Substitutions in an antibody against a tail assembly chaperone

The target was the tail assembly chaperone from Thermodesulfobacteriota: MSQRKFRRAQQKSGKPQSQPQPSPSTTHQPSVQALVWYKEEHWLTLKEMFVDGDMLPASFDDWLTRAEKMKKDAEAAGDAVIKVFIDPETFPGWCESKGLPMDSEARSQLAIEVAQAQSFSV

The starting antibody Fv, numbered sequentially along each chain (H: heavy, L: light, target residues unprefixed), was: VH: QVQLVQSGAEVKKPGSSVKVSCKASGYTFNIGSISWVRQAPGQGLEWMGRIDPNYGTTNYAQKFQGRVTITADKSTSTAYMELSSLRSEDTAVYYCARPDLLGDSPNLLAYWGQGTTVTVSS VL: QSVLTQPPSASGTPGQRVTISCSGSSSNFGRLWINWYQQLPGTAPKLLIYDDKYRPRGVPDRFSGSKSGTSASLAISGLQSEDEADYYCAAWIPKTYAWVFGGGIKLTVL

A model of the two together, with the target as the first chain:
Amino acid sequence: MSQRKFRRAQQKSGKPQSQPQPSPSTTHQPSVQALVWYKEEHWLTLKEMFVDGDMLPASFDDWLTRAEKMKKDAEAAGDAVIKVFIDPETFPGWCESKGLPMDSEARSQLAIEVAQAQSFSV
Amino acid sequence: QVQLVQSGAEVKKPGSSVKVSCKASGYTFNIGSISWVRQAPGQGLEWMGRIDPNYGTTNYAQKFQGRVTITADKSTSTAYMELSSLRSEDTAVYYCARPDLLGDSPNLLAYWGQGTTVTVSS
Amino acid sequence: QSVLTQPPSASGTPGQRVTISCSGSSSNFGRLWINWYQQLPGTAPKLLIYDDKYRPRGVPDRFSGSKSGTSASLAISGLQSEDEADYYCAAWIPKTYAWVFGGGIKLTVL
Repeated sequence: MSQRKFRRAQQKSGKPQSQPQPSPSTTHQPSVQALVWYKEEHWLTLKEMFVDGDMLPASFDDWLTRAEKMKKDAEAAGDAVIKVFIDPETFPGWCESKGLPMDSEARSQLAIEVAQAQSFSV
Repeated sequence: QVQLVQSGAEVKKPGSSVKVSCKASGYTFNIGSISWVRQAPGQGLEWMGRIDPNYGTTNYAQKFQGRVTITADKSTSTAYMELSSLRSEDTAVYYCARPDLLGDSPNLLAYWGQGTTVTVSS
Repeated sequence: QSVLTQPPSASGTPGQRVTISCSGSSSNFGRLWINWYQQLPGTAPKLLIYDDKYRPRGVPDRFSGSKSGTSASLAISGLQSEDEADYYCAAWIPKTYAWVFGGGIKLTVL
């Protein structure tokens, strides 16, 4: 049938298909989730170091349980996860270089920078 | 102090569009997502969608897909929500919201703007 | 079809302990982290409890959260007149990539 394209343009199924549509939103493209992570050996040192350490779970095991669920949820939504380990030897210097306090925003900013650096390695 | 300051009240006619702004301060704008939530008079809270300002990715609730556009301008630390083809049922208070513990709990809706009243009437 | 279901209202008297509920299906509910919001009349929602049981800074410890099976609860001890508000449970739903709120419960303090 040589008029298949024309028929589709004429078909009125409630929403015309012949009109240009705006580009679809990228509403559910896979993204990269940069998640702050900790090693157990660093936990107490970091928790005392952070200005917001009292907002973290009381124990490493409690934190790890929540972090693993967060990772599983992101993966279930179709996102890739990058764990970004906060190093007590280097994190203070990184924060100082950025003029940032050692808090959740600084940890998140570092995590995003690490994830972006890995994304540009094409 | 984290603050989300929204644009002022709007009165719109059916069939038109509205664009609400949400200016962030006391917070690094690129960290975490900005969500939009509305509340019709006497009704509950309804999530509309979000944007990740770092990657530009958006997710919209199915009810609003095709009518809502959420954008962000990193240079002004401002997110926007535009709702098109307005009907009387879109009369509501529109809120923006963002997380508190970004690296450790990035999907919370912890800080909310003051709300923007949009009235759709003929 | 709400994923999260709340009764429409509850009441109590000053000094009492009240419990506000939120429920969902057994197949999904246990995997959800439940947040709780207070909304005073004419104001934006305020986060009271996140991830089932944790309180943000500035939220009094008379507010507590718990979850078991297909139900989550917000408990308010030492009820005060300023606790009269709407209360919402909420959860992030990974498979639909969306936040869902319960219908809200109006708490009246008599």

Binding was never measured; all structures and outcomes here are computed predictions.

The first round put arginine in place of H:Asn59 and tyrosine in place of L:Trp33, a probable impairment to predicted binding. The asparagine had hydrogen-bonded to the backbone of Thr27, whereas arginine found no steady partner. In CDR-L1, the smaller ring still lay against Arg66 and Lys69 but no longer reached Met70.

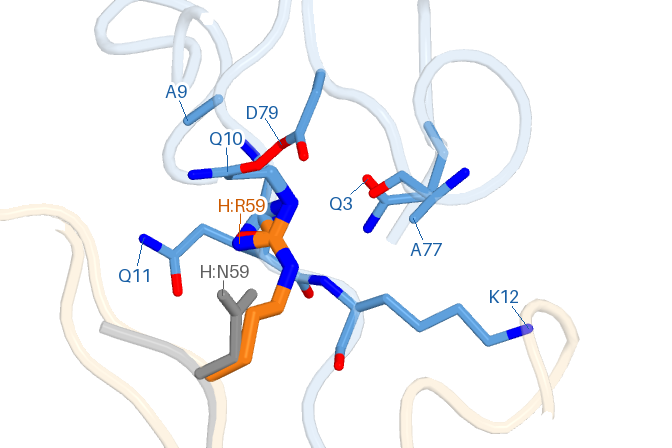
Arginine (orange) in place of H:Asn59 (gray), with target residues including Gln10, Ala77 and Asp79 in blue. Here and below, any dashes link polar atoms that lie close in one sampled model; the description keeps to bonds found in a majority of the models.

The sequence containing asparagine in place of both H:Tyr27 and H:Thr57 was predicted to bind far more loosely. The CDR-H1 tyrosine had rested against Glu105, and both asparagines only grazed the target. The antibody also shifted, breaking the hydrogen bond from H:Asn54 to Gln116.

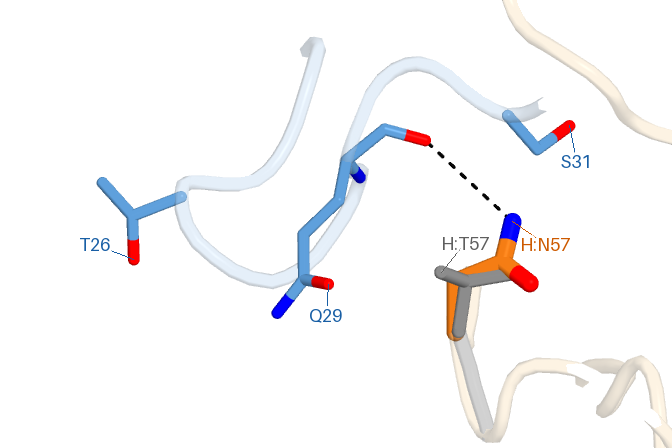
Asparagine in place of H:Thr57, with target Thr26, Gln29 and Ser31.

With threonine in place of H:Ile31 and leucine in place of H:Asn54, the modelled interaction was weakened. Threonine gained a hydrogen bond to Glu105 but gave up isoleucine's packing against Gln109. Leucine, in CDR-H2, exchanged the bond to Gln116 for nonpolar contact with Ile112.

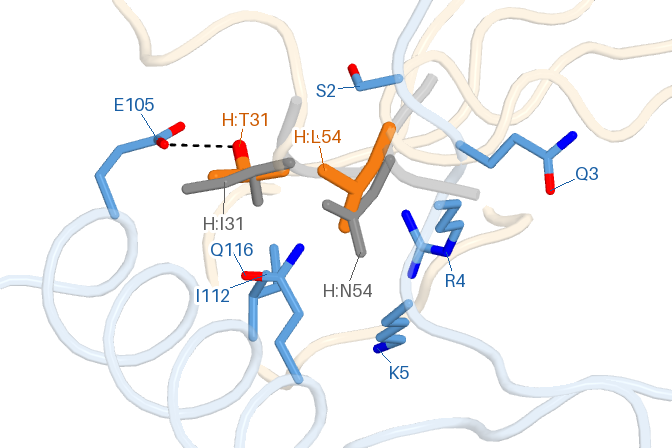
Threonine in place of H:Ile31 and leucine in place of H:Asn54, with target Glu105, Ile112 and Gln116.

Predictions for histidine in place of H:Tyr27 and isoleucine in place of H:Asp104 suggested much poorer binding. No reliable complex emerged. Isoleucine cannot replace the CDR-H3 aspartate's salt bridge to Arg107, a plausible cause, although the tyrosine against Glu105 was also removed.

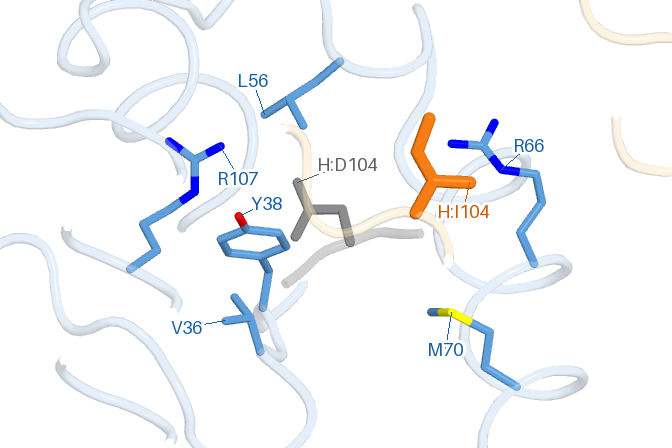
Isoleucine in place of H:Asp104, with target Val36, Tyr38 and Arg107.

In computed binding, isoleucine in place of H:Asp100 and threonine in place of L:Pro56 made the antibody far inferior to the current lead, still the starting design. Isoleucine only brushed Ser104, as aspartate had, and threonine gained packing against Met55. These contacts did not explain so large a loss.

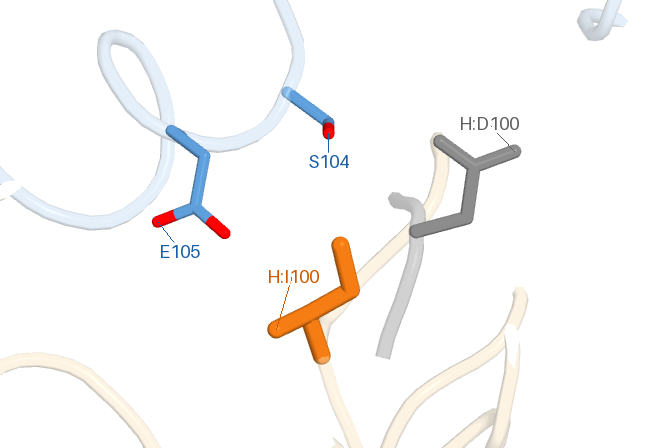
Isoleucine in place of H:Asp100, superimposed, with target Ser104 and Glu105.

Serine in place of H:Thr28 and arginine in place of H:Gly103 brought a predicted impairment. The backbone hydrogen bond from H:Thr28 to Glu105 disappeared. Arginine reached Val36, but replacing a flexible glycine may have strained CDR-H3.

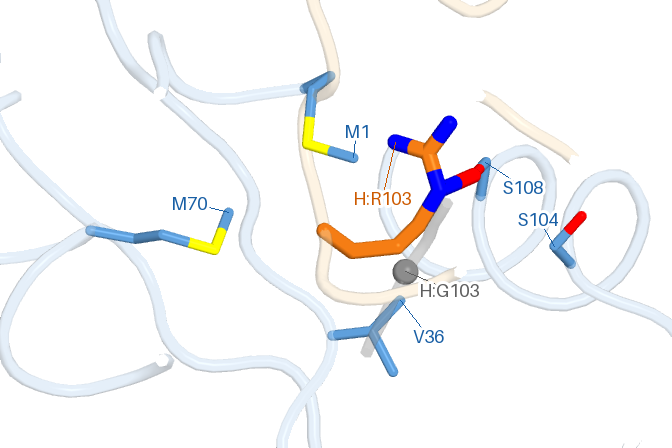
Arginine in place of H:Gly103, with target Val36, Met70 and Ser104.

The sequence with methionine in place of H:Leu101 and histidine in place of H:Gly103 was expected to bind about as tightly as the current lead, and was not kept. Methionine added packing and a backbone hydrogen bond to Ser104, while H:Ile31 left Ser108 and H:Tyr60 left Thr27. Gains and losses may have cancelled.

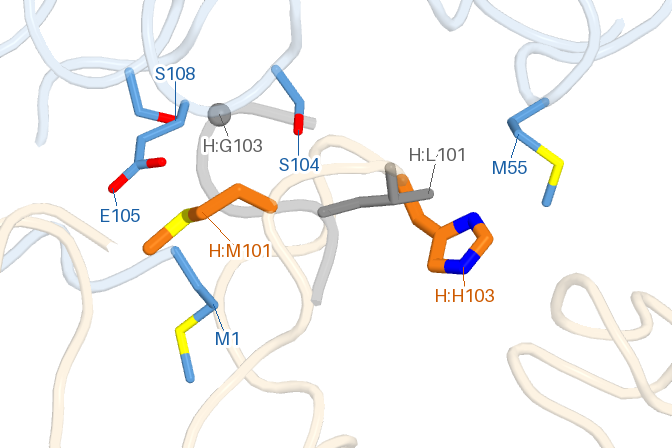
Methionine in place of H:Leu101 and histidine in place of H:Gly103, superimposed, with target Met55 and Ser104.

In the variant with serine in place of H:Leu108 and aspartate in place of L:Arg31, the predicted interaction was strengthened, and both substitutions were carried forward. Position H:108 made no steady contact before or after, and L:31 kept its backbone hydrogen bond to Lys69. A negative charge may suit that lysine better, though no new contact explained the gain. H:Tyr60 again left Thr27, so that contact appeared dispensable.

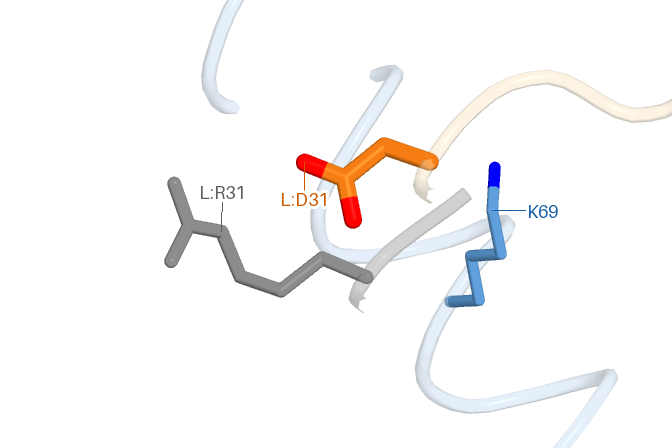
Aspartate in place of L:Arg31, with target Lys69.

Modelling valine in place of H:Asp104 and lysine in place of L:Asp51 suggested far poorer binding, with no dependable placement on the target. In the current lead, H:Asp104 touched Val36, hydrogen-bonded to Tyr38 and paired with Arg107, while L:Asp51 paired with Arg66. Valine offers no charge, and lysine would probably repel Arg66.

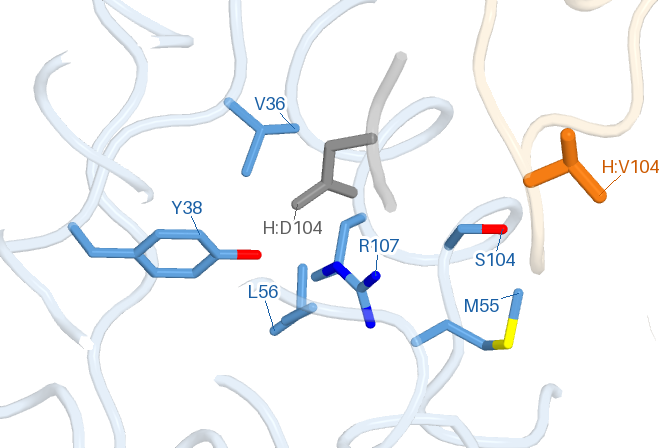
Valine in place of H:Asp104, laid onto the earlier pose, with target Val36, Tyr38 and Arg107.

Glycine in place of H:Ser105 and valine in place of L:Thr96 left expected binding inferior to the current lead's. Valine found Pro24, but L:Trp33 slipped off Met70, and hydrogen bonds to Gln116 and Asp79 were lost. Glycine may have loosened CDR-H3.

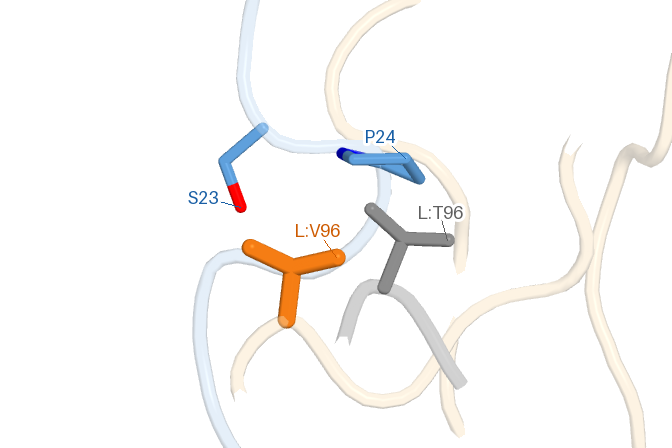
Valine in place of L:Thr96, with target Ser23 and Pro24.

The next round put alanine in place of H:Gly32 and tyrosine in place of L:Arg57, a predicted improvement that became the current lead. In CDR-L2, tyrosine gave up a salt bridge to Asp54 but stayed against Met55, and aromatic rings generally suit methionine. Alanine made no steady contact, yet may have stiffened CDR-H1, where H:Thr28 now met Gln109. Either substitution could have been responsible.

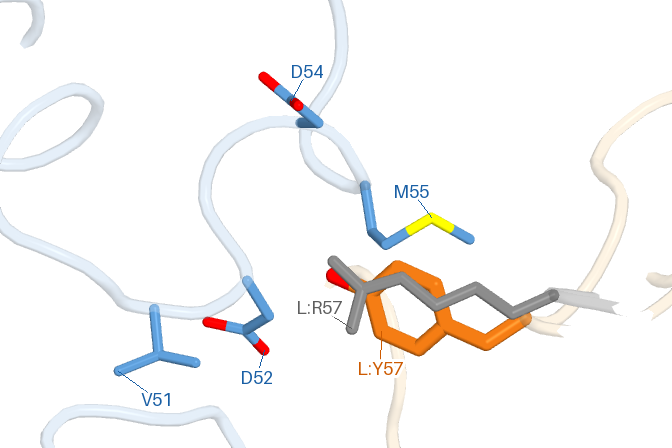
Tyrosine in place of L:Arg57, with target Asp54 and Met55.

The sequence containing leucine in place of L:Trp33 and arginine in place of L:Tyr57 was computed to bind more loosely. Arginine regained the Asp54 salt bridge and bonded to the Val51 backbone, but did not cover Met55. Leucine merely skimmed Arg66, apparently too small for the surface that tryptophan had spanned across Arg66, Lys69 and Met70.

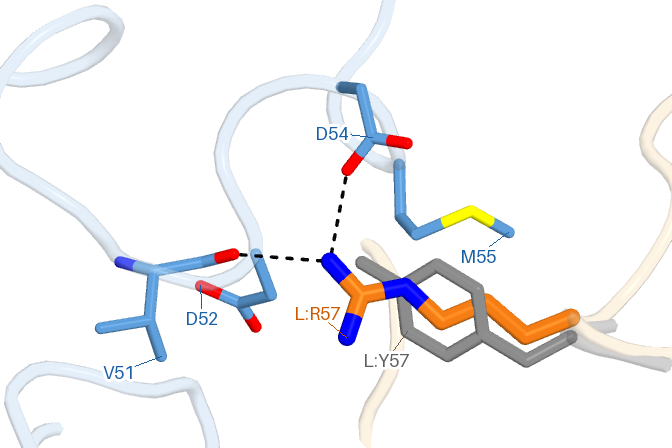
Arginine in place of L:Tyr57, with target Val51, Asp54 and Met55.

With glutamine in place of H:Asp104 and tyrosine in place of L:Arg55, the predicted interaction was weakened. Glutamine held on to Val36 and bonded to its backbone, but lost Tyr38 and Arg107. Position L:55 remained marginal, which pointed to the missing charge, although L:Tyr50 also parted from Met55.

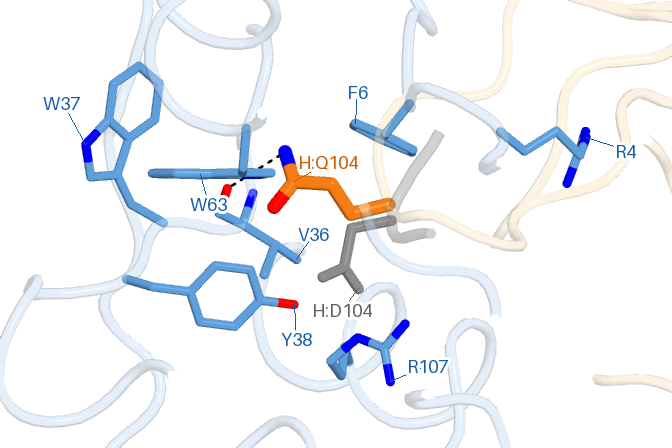
Glutamine in place of H:Asp104, with target Val36, Tyr38 and Arg107.

Predictions for isoleucine in place of both H:Asn54 and H:Leu102 suggested essentially unchanged binding, so the current lead stood. H:Ile102 lay against Met55 as leucine had. H:Ile54 traded the Gln116 hydrogen bond for packing against Ile112, suggesting that this bond was replaceable.

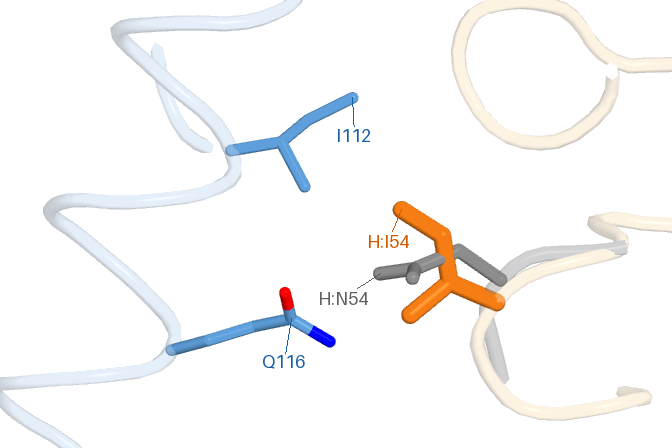
Isoleucine in place of H:Asn54, superimposed, with target Ile112 and Gln116.

In modelled binding, isoleucine in place of L:Arg55 and threonine in place of L:Tyr57 fell below the current lead. Position L:55 hardly reached Met55 with either side chain. The likelier cause was threonine, which seemed too short to reproduce the ring's packing against that methionine.

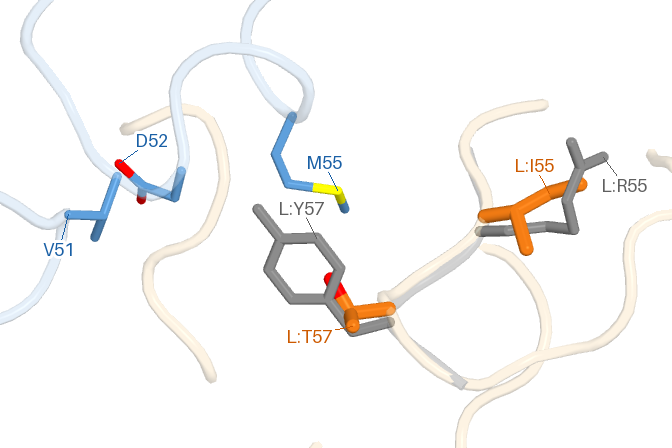
Isoleucine in place of L:Arg55 and threonine in place of L:Tyr57, with target Val51, Asp52 and Met55.

Phenylalanine in place of H:Asp100 and alanine in place of H:Pro106 brought a large predicted impairment. Phenylalanine reached Met55, but Met70 lost its packing with both the proline and L:Trp33. The rigid proline may have shaped CDR-H3, as may the aspartate, since both variants with a hydrophobic residue at H:100 fared very poorly.

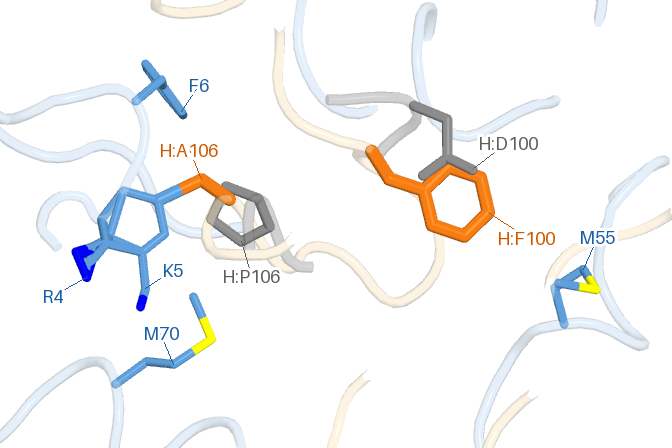
Phenylalanine in place of H:Asp100 and alanine in place of H:Pro106, with target Arg4, Met55 and Met70.

The sequence containing tryptophan in place of L:Tyr54 and aspartate in place of L:Tyr97 was predicted to bind more tightly, and both were kept. Where L:Tyr54 had only grazed Arg66, the larger ring packed against Leu56, Pro57 and Arg66. In CDR-L3, aspartate kept Ala77 but lost His28 and Asp79, while L:Trp92 settled against Asp73 and Ala77. The added aromatic packing plausibly outweighed those losses.

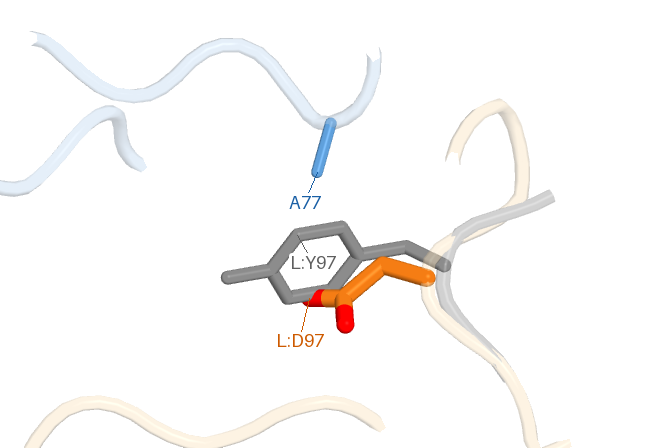
Aspartate in place of L:Tyr97, superimposed, with target Ala77.

This variant was the best overall, with far better predicted binding than the start. It carried H:Ala32, H:Ser108, L:Asp31, L:Trp54, L:Tyr57 and L:Asp97: VH: QVQLVQSGAEVKKPGSSVKVSCKASGYTFNIASISWVRQAPGQGLEWMGRIDPNYGTTNYAQKFQGRVTITADKSTSTAYMELSSLRSEDTAVYYCARPDLLGDSPNSLAYWGQGTTVTVSS VL: QSVLTQPPSASGTPGQRVTISCSGSSSNFGDLWINWYQQLPGTAPKLLIYDDKWRPYGVPDRFSGSKSGTSASLAISGLQSEDEADYYCAAWIPKTDAWVFGGGIKLTVL

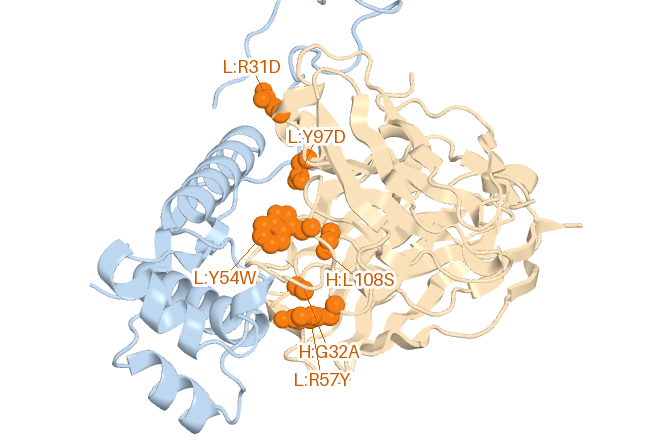
The final complex, with the target pale blue, the antibody pale orange and the substituted side chains as orange spheres.

Because substitutions came in pairs, preferences at single positions remained inferences. The predictions favored complementary charges: aspartate at H:104 for Arg107 and Tyr38, and aspartate at L:51 for Arg66. H:Arg98, never varied, paired with Glu105. They also favored broad rings, with tryptophan at L:33 over Arg66, Lys69 and Met70, tryptophan at L:54 over Leu56 and Pro57, and tyrosine at L:57 against Met55. Nonpolar side chains completed the fit, with H:Ile31 against Gln109 and Ile112, H:Leu102 against Met55 and H:Pro106 against Met70.

The predictions disfavored variants that neutralized or reversed those aspartates, shrank the rings at L:33, L:57 or H:27, or put a hydrophobic residue at H:100, even when new contacts formed elsewhere.